User: A binder for this Bacillaceae thioredoxin family protein has to cover exposed aliphatic and aromatic side chains while accommodating the acids and amides around them. How does the starting minibinder meet that surface?

Target: MKQQLSYLILTSFLLTSGCWATEAVTNYPFENEEEQIITVLFSNNHTIQNESSFYDALLEFQQLYPDYDLPLTIVYEDERDIIQYFEITEFPTLLVIDGQTVELRIEGHHGKEDILNKLNSIVPQQM

Starting binder: SEVERRIEKIKKKLEEAKKLEGEEKLELIKEIIDELLELIKDVGMEKKVSHDMKFLKKERKKLNEHTADDAIEYIDKAVRPLMVELKRQQ

This is the structural model for those sequences.
Amino acid sequence: MKQQLSYLILTSFLLTSGCWATEAVTNYPFENEEEQIITVLFSNNHTIQNESSFYDALLEFQQLYPDYDLPLTIVYEDERDIIQYFEITEFPTLLVIDGQTVELRIEGHHGKEDILNKLNSIVPQQM
Amino acid sequence: SEVERRIEKIKKKLEEAKKLEGEEKLELIKEIIDELLELIKDVGMEKKVSHDMKFLKKERKKLNEHTADDAIEYIDKAVRPLMVELKRQQ
């Protein structure tokens, strides 16, 4: 920002503009393609029993939607940069990410049916 | 499929391990961990579950009568990502 007036206007737009999004893109931690949807499960040792409902929901989702490819990535609590990037404060947390946009965020302990209902909401309706 | 058969074999051995005590239990748990680690490699999932593999190896090394039930729980957790990936590929 070289100009005094331009700096003030640009600073205001930066607070409301996509300049922050540009930095987020350069810091995005995964290598999925821009058109690829992925599922990320944030995991730790202290909540391992709470994770089973997430896996069970994913298994049932795959049975219900066999043509909907939803690859799973697991991120453990020691991946601090990734945890910070997505602002993860609870374990487990499930994200569904389309390209680089978080489409679904499920934080903390949930029952299988609740997780499955949320997963169903991301599927485009057929017919 | 062969992967489904190996998973079922691991799950059956896990139920047997819950019924055992002492050294027999510990030896079966080590066997189950070895079979699971090999299965992860055979299906090409080492990178996706690398932390689970590291944890299973650590649990195997430190396994004793006090940690046996925790190890069984971790094995059961680590099988689930394999089930998800296998189902996705079908």

Advisor: Mostly through its fourth helix. Binder Lys77, Arg80 and Pro81 surround target Tyr55, while binder Met83 and Val84 rest on target Leu59. Binder Lys77, Arg80 and Arg88 form salt bridges with target Glu51, Asp56 and Asp69, respectively. All structures and binding changes here are computed predictions, not measurements.

User: Would Val84→Trp hurt how this binder sticks to the target?

Advisor: Yes, it's predicted to hurt badly. Valine sits against target Leu59 and Leu72, with a backbone hydrogen bond to Gln62. With tryptophan, the binder has no reliable placement, possibly because the indole is too large for that space.

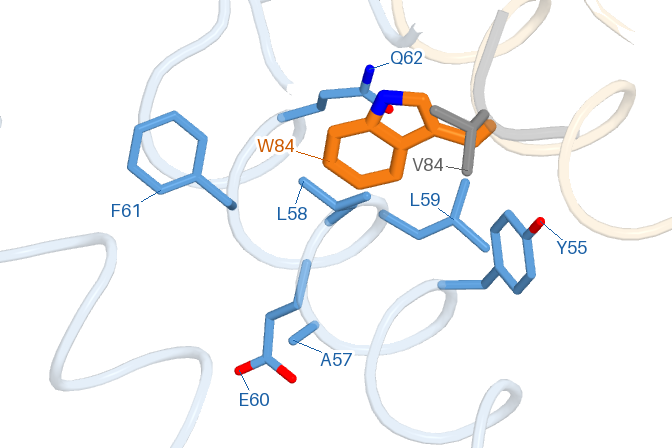
Val84→Trp overlaid on the earlier pose, with the old side chain gray, the new one orange, and target residues including Tyr55, Leu59 and Gln62 blue. Only one of the repeated predictions is pictured each time, with dashes for its possible hydrogen bonds; some don't hold up in repeat predictions, and the text doesn't count them.

User: Is the Arg80→Leu variant worse at binding than the starting design?

Advisor: Yes, it is predicted to be far worse. Arginine lies along target Ser52 and Tyr55 and pairs with Asp56. Leucine cannot form that salt bridge, which may be why the binder's position becomes uncertain.

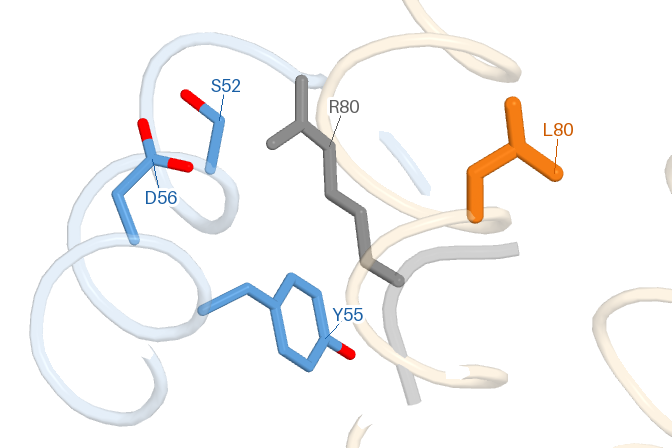
Arg80→Leu beside target Ser52, Tyr55 and Asp56.

User: If Val84→Ile + Lys87→Asn went in, would the complex be more or less stable?

Advisor: More stable, by prediction, and this becomes the current lead. Isoleucine keeps valine's contacts and also reaches target Tyr55 and Leu58. Lysine leans on target Gln62 and Gln63, whereas asparagine concentrates on Gln62 and hydrogen-bonds to it. Fuller packing and the new bond could both contribute, but this round cannot separate them.

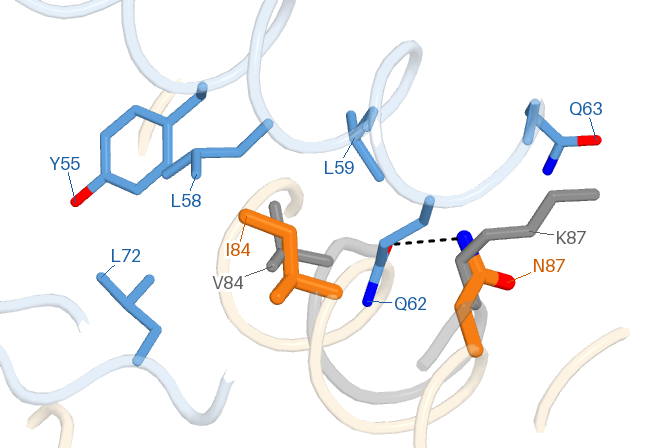
Val84→Ile + Lys87→Asn among target Tyr55, Leu58, Leu59, Gln62, Gln63 and Leu72.

User: Would Met83→Arg hurt the current lead's grip?

Advisor: Yes, a large loss is predicted. Both side chains touch target Leu59, so the contacts alone don't explain it. Placing a charged group beside a leucine may carry a cost for shedding water.

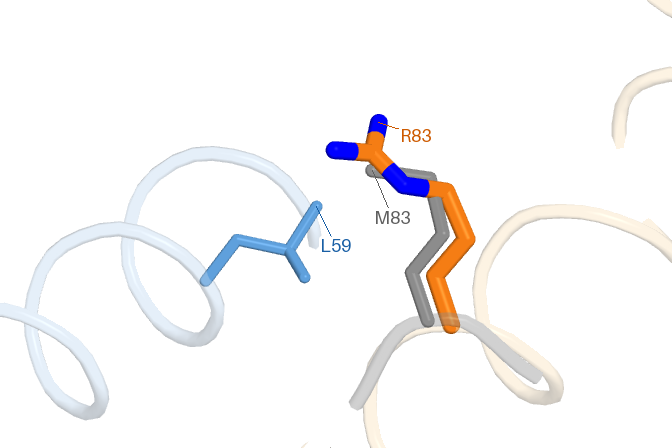
Met83→Arg next to target Leu59.

User: Is Met83→Tyr worse at binding than the current lead?

Advisor: Yes, much worse in the prediction. Tyrosine still meets target Leu59, but binder Asn87 loses both its hydrogen bond and its packing with target Gln62. The rigid ring may fit less well than flexible methionine, disturbing the next helical turn.

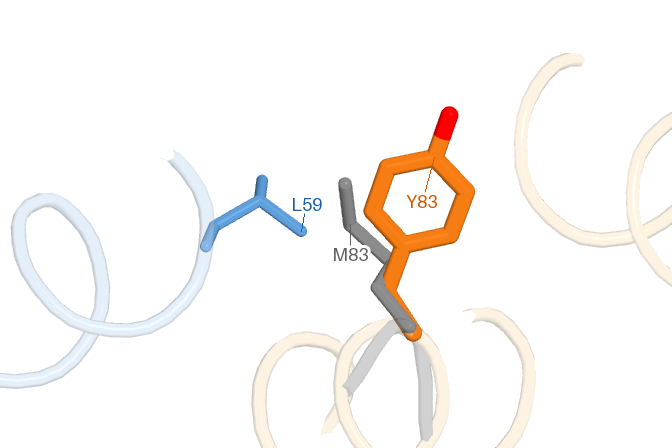
Met83→Tyr next to target Leu59.

User: With Ile84→Ser, would the complex be more or less stable?

Advisor: Far less stable, as modelled. Isoleucine nestles among target Tyr55, Leu58, Leu59 and Leu72, and the serine variant finds no dependable binding arrangement. Taken with the tryptophan result, this suggests the spot needs a nonpolar side chain of moderate size.

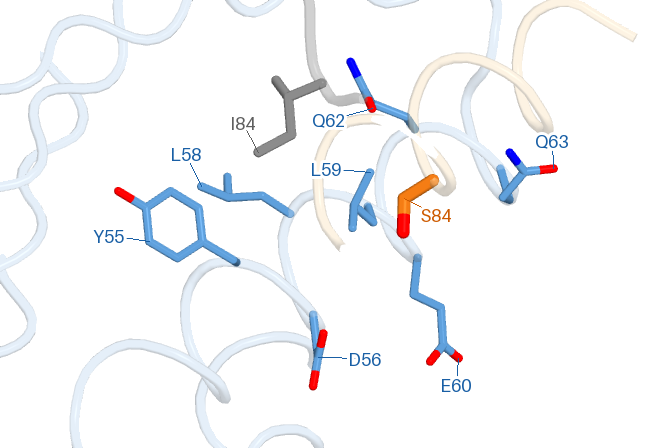
Ile84→Ser overlaid on the earlier pose, near target residues including Tyr55, Leu58, Leu59 and Gln62.

User: Would Gln89→Met hurt binding?

Advisor: Yes, it's predicted to hurt. Neither side chain, near the end of the binder's fourth helix, makes lasting contact with the target, so the contacts offer no explanation.

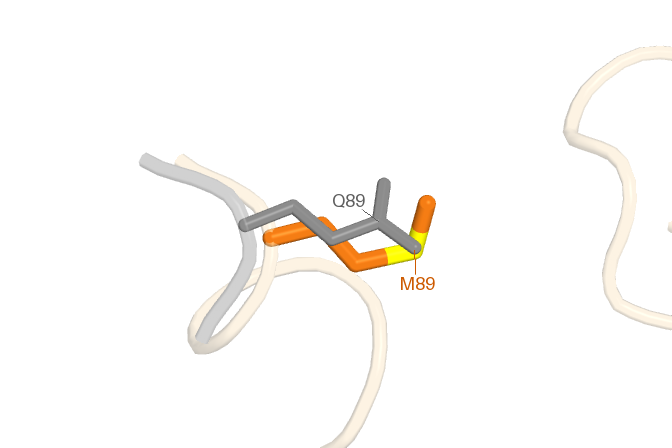
Gln89→Met, with no target residue close enough to draw.

User: Is Val49→Phe + Ile84→Val worse than the current lead?

Advisor: Yes, predicted binding is worse. In the binder's third helix, Val49 grazes target Ile74 and Tyr76, while phenylalanine has no consistent partner. Valine at 84 keeps isoleucine's partners here, and binder Lys48 and Glu85 gain hydrogen bonds to the backbone of target Leu72. Extra bonds evidently don't guarantee improvement, and neither replacement can be blamed alone.

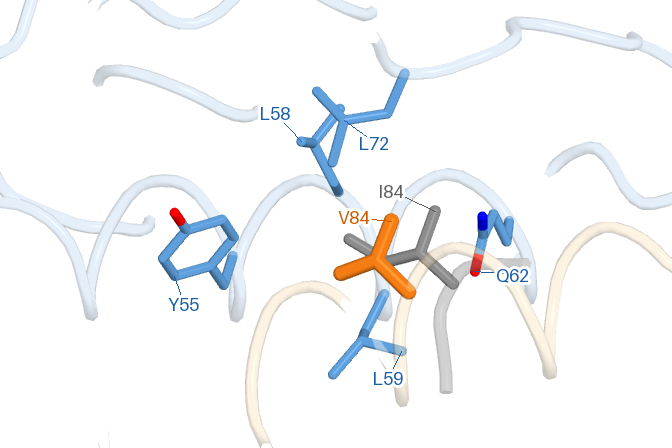
Ile84→Val among target Tyr55, Leu58, Leu59, Gln62 and Leu72.

User: Would Asp52→Glu + Phe55→Trp make the complex more or less stable?

Advisor: Less stable, the prediction says. Binder Asp52 only skims target Asn45 and Tyr76, while the longer glutamate hydrogen-bonds to Tyr76. At binder position 55, also in the third helix, phenylalanine rests on target Asn45, but tryptophan turns to Tyr76. Giving up the Asn45 contact may outweigh the gains, though the two effects are entangled.

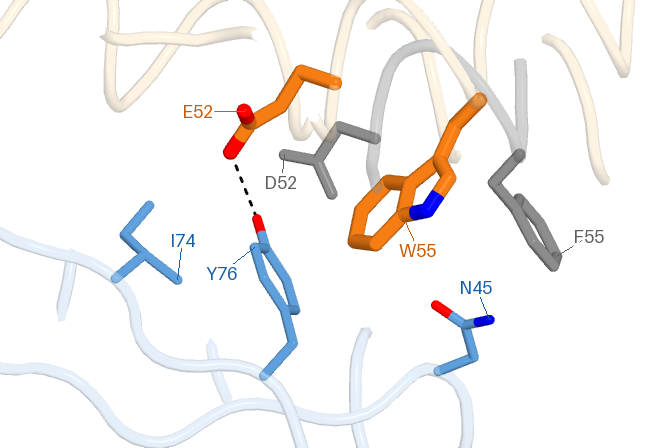
Asp52→Glu + Phe55→Trp near target Asn45, Ile74 and Tyr76.

User: Would Lys48→Trp hurt how the binder sticks?

Advisor: Yes, it's expected to hurt. This third-helix lysine brushes the target's strand residues Leu72, Ile74 and Tyr76, whereas tryptophan settles against Leu72 alone. That firmer contact doesn't explain the loss, though the bulky ring may be awkward here.

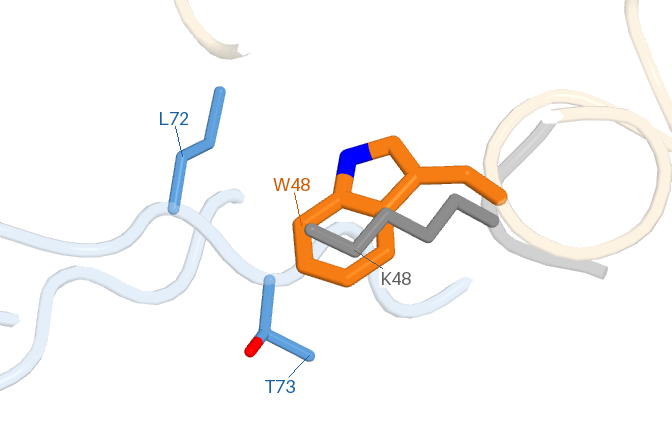
Lys48→Trp beside target Leu72 and Thr73.

User: Is Val49→Ser + Asn87→Lys worse at binding than the current lead?

Advisor: Yes, it is modelled as worse. Serine loses valine's light touch on target Ile74 and Tyr76. Lysine only grazes target Gln62 and Gln63, without asparagine's hydrogen bond, although binder Lys77 gains one to target Tyr76. This fits a useful role for binder Asn87 without isolating it.

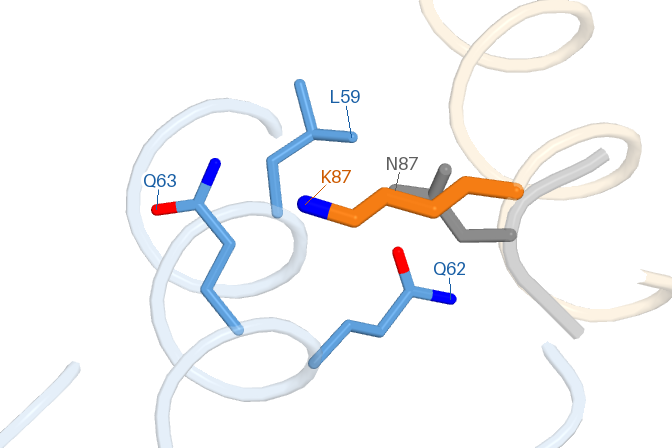
Asn87→Lys near target Leu59, Gln62 and Gln63.

User: If Pro81→His went in, would the complex be more or less stable?

Advisor: Much more stable, by prediction, so His81 joins Ile84 and Asn87 in the current lead. Histidine contacts target Tyr55 and Ile74 just as proline does, but neighbouring binder Arg80 now also presses against target Asp56 and Leu59. Proline lacks the backbone NH that helices use for hydrogen bonding. Replacing it may let the fourth helix seat better, with the imidazole ring still covering that patch.

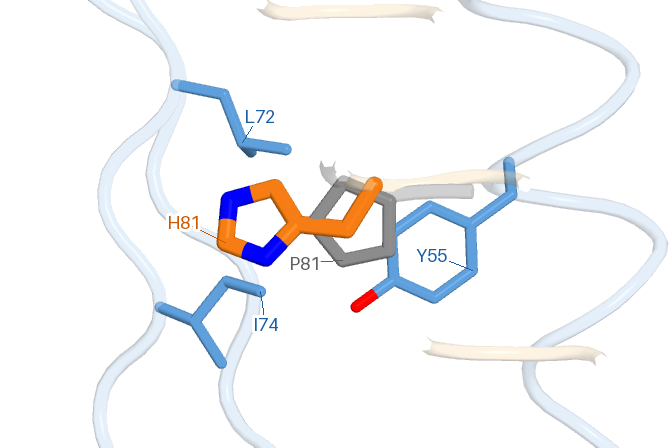
Pro81→His beside target Tyr55, Leu72 and Ile74.

User: Would Glu73→Ile + Lys77→Glu hurt binding?

Advisor: Yes, it's predicted to hurt greatly. Binder position 73 shifts its contact from target Gln49 to Ile48. Glutamate at 77 keeps lysine's contacts with target Ile48 and Tyr55, but brings a negative charge close to target Glu51. Repulsion is a plausible cause, although the isoleucine may contribute.

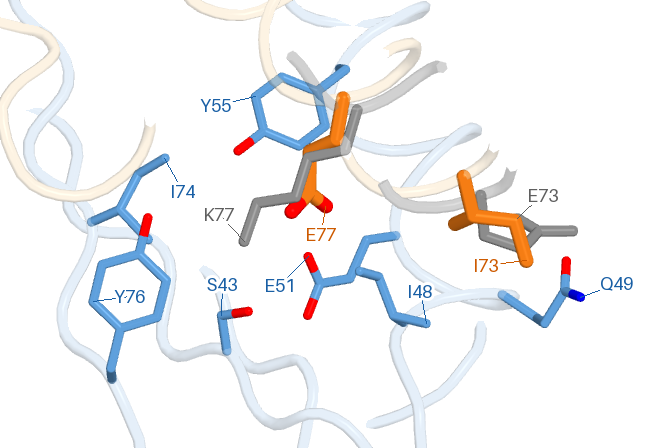
Glu73→Ile + Lys77→Glu near target residues including Ile48, Gln49, Glu51 and Tyr55.

User: Is His81→Glu + Glu85→Gln worse than the current lead?

Advisor: Yes, computed binding is far worse. Glutamate at 81 still touches target Ile74 but loses Tyr55, and binder Glu73 parts from target Gln49. Binder position 85 goes from skimming target Leu72 to hydrogen-bonding with its backbone. The pairing leaves the cause open, but a carboxylate probably suits the nonpolar patch less than a ring does, so merely avoiding proline may not suffice.

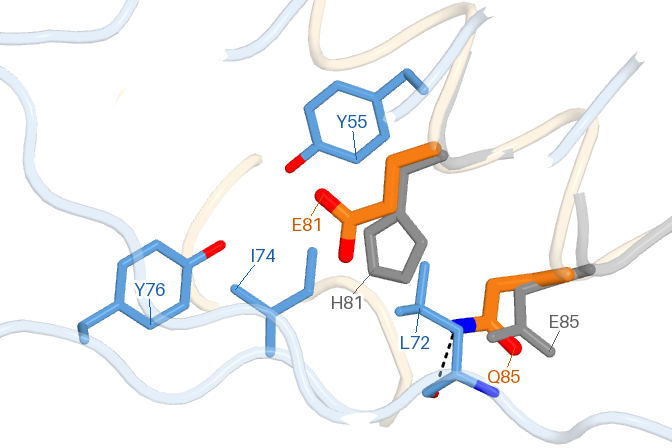
His81→Glu + Glu85→Gln beside target Tyr55, Leu72, Ile74 and Tyr76.

User: With Lys47→Glu, would the complex be more or less stable?

Advisor: About equally stable, as predicted. This binder loop position has no persistent target contact with either charge, which probably explains its tolerance. The current lead keeps lysine.

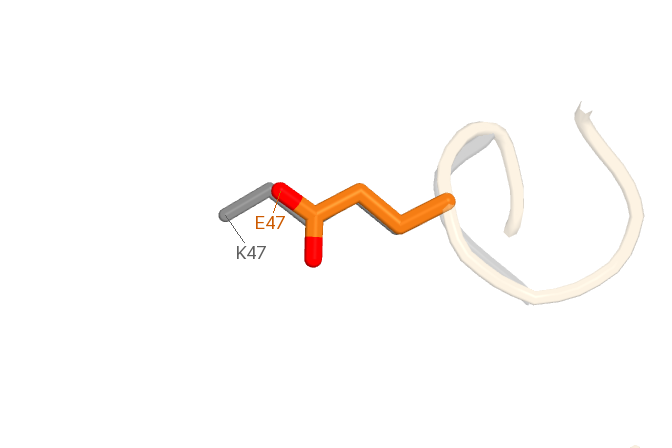
Lys47→Glu, with no target residue near enough to show.

User: Would Gln89→Met hurt now that the binder carries His81?

Advisor: No, likely no real effect on predicted binding, and glutamine stays. Again, neither side chain holds on to the target. The earlier round predicts a loss for the same replacement, so an outcome can depend on the surrounding design.

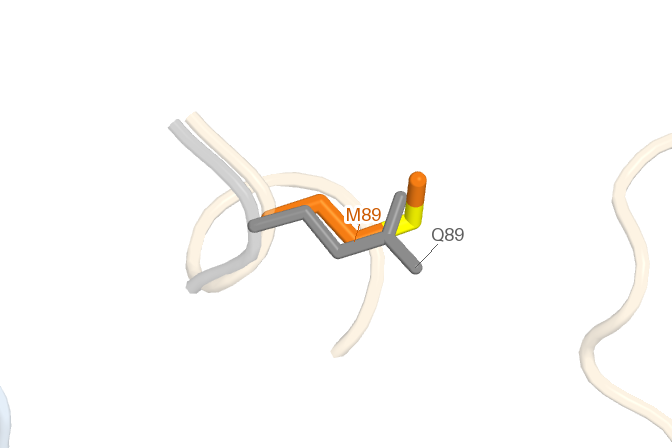
Gln89→Met, with no target residue within drawing range.

User: Which design comes out best overall?

Advisor: The one carrying Pro81→His + Val84→Ile + Lys87→Asn. It is predicted to bind far better than the start, with a confidently modelled interface.

Its sequence: SEVERRIEKIKKKLEEAKKLEGEEKLELIKEIIDELLELIKDVGMEKKVSHDMKFLKKERKKLNEHTADDAIEYIDKAVRHLMIELNRQQ

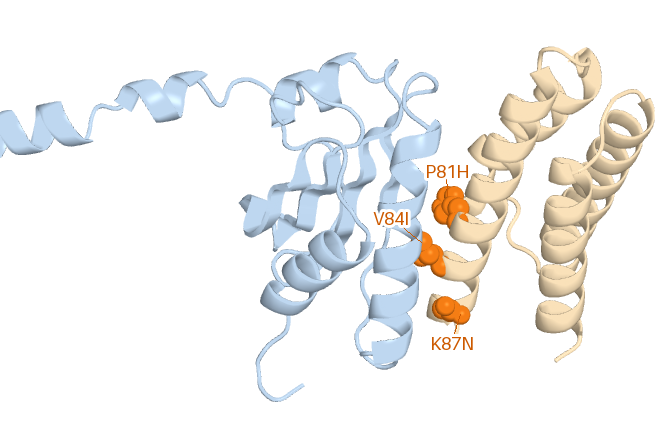
The whole final complex, with the target pale blue, the binder pale orange, and the side chains changed by Pro81→His + Val84→Ile + Lys87→Asn as orange spheres.

User: So what does this target want from a binder?

Advisor: The predictions favor a helix lying across target Tyr55, Leu58, Leu59, Leu72 and Ile74. On the binder, that means histidine at 81, the clearest single gain, flexible nonpolar methionine at 83, and a medium-sized branched side chain such as isoleucine at 84.

Around that core, they favor complementary polar groups: binder Arg80 and Arg88 pairing with target Asp56 and Asp69, and probably binder Asn87 hydrogen-bonding to target Gln62. Binder Lys77 covers target Ile48 and Tyr55. Binder His51 and Tyr74 add hydrogen bonds to target Tyr76 and Asn45, though, like binder Arg88, they go untested.

The predictions argue against very bulky or small polar residues at binder position 84, arginine or tyrosine at 83, and leucine at 80. Acids at 77 and 81 also look unfavorable, on the evidence of paired replacements, and no variant with a larger aromatic group on the third helix improves the modelled fit.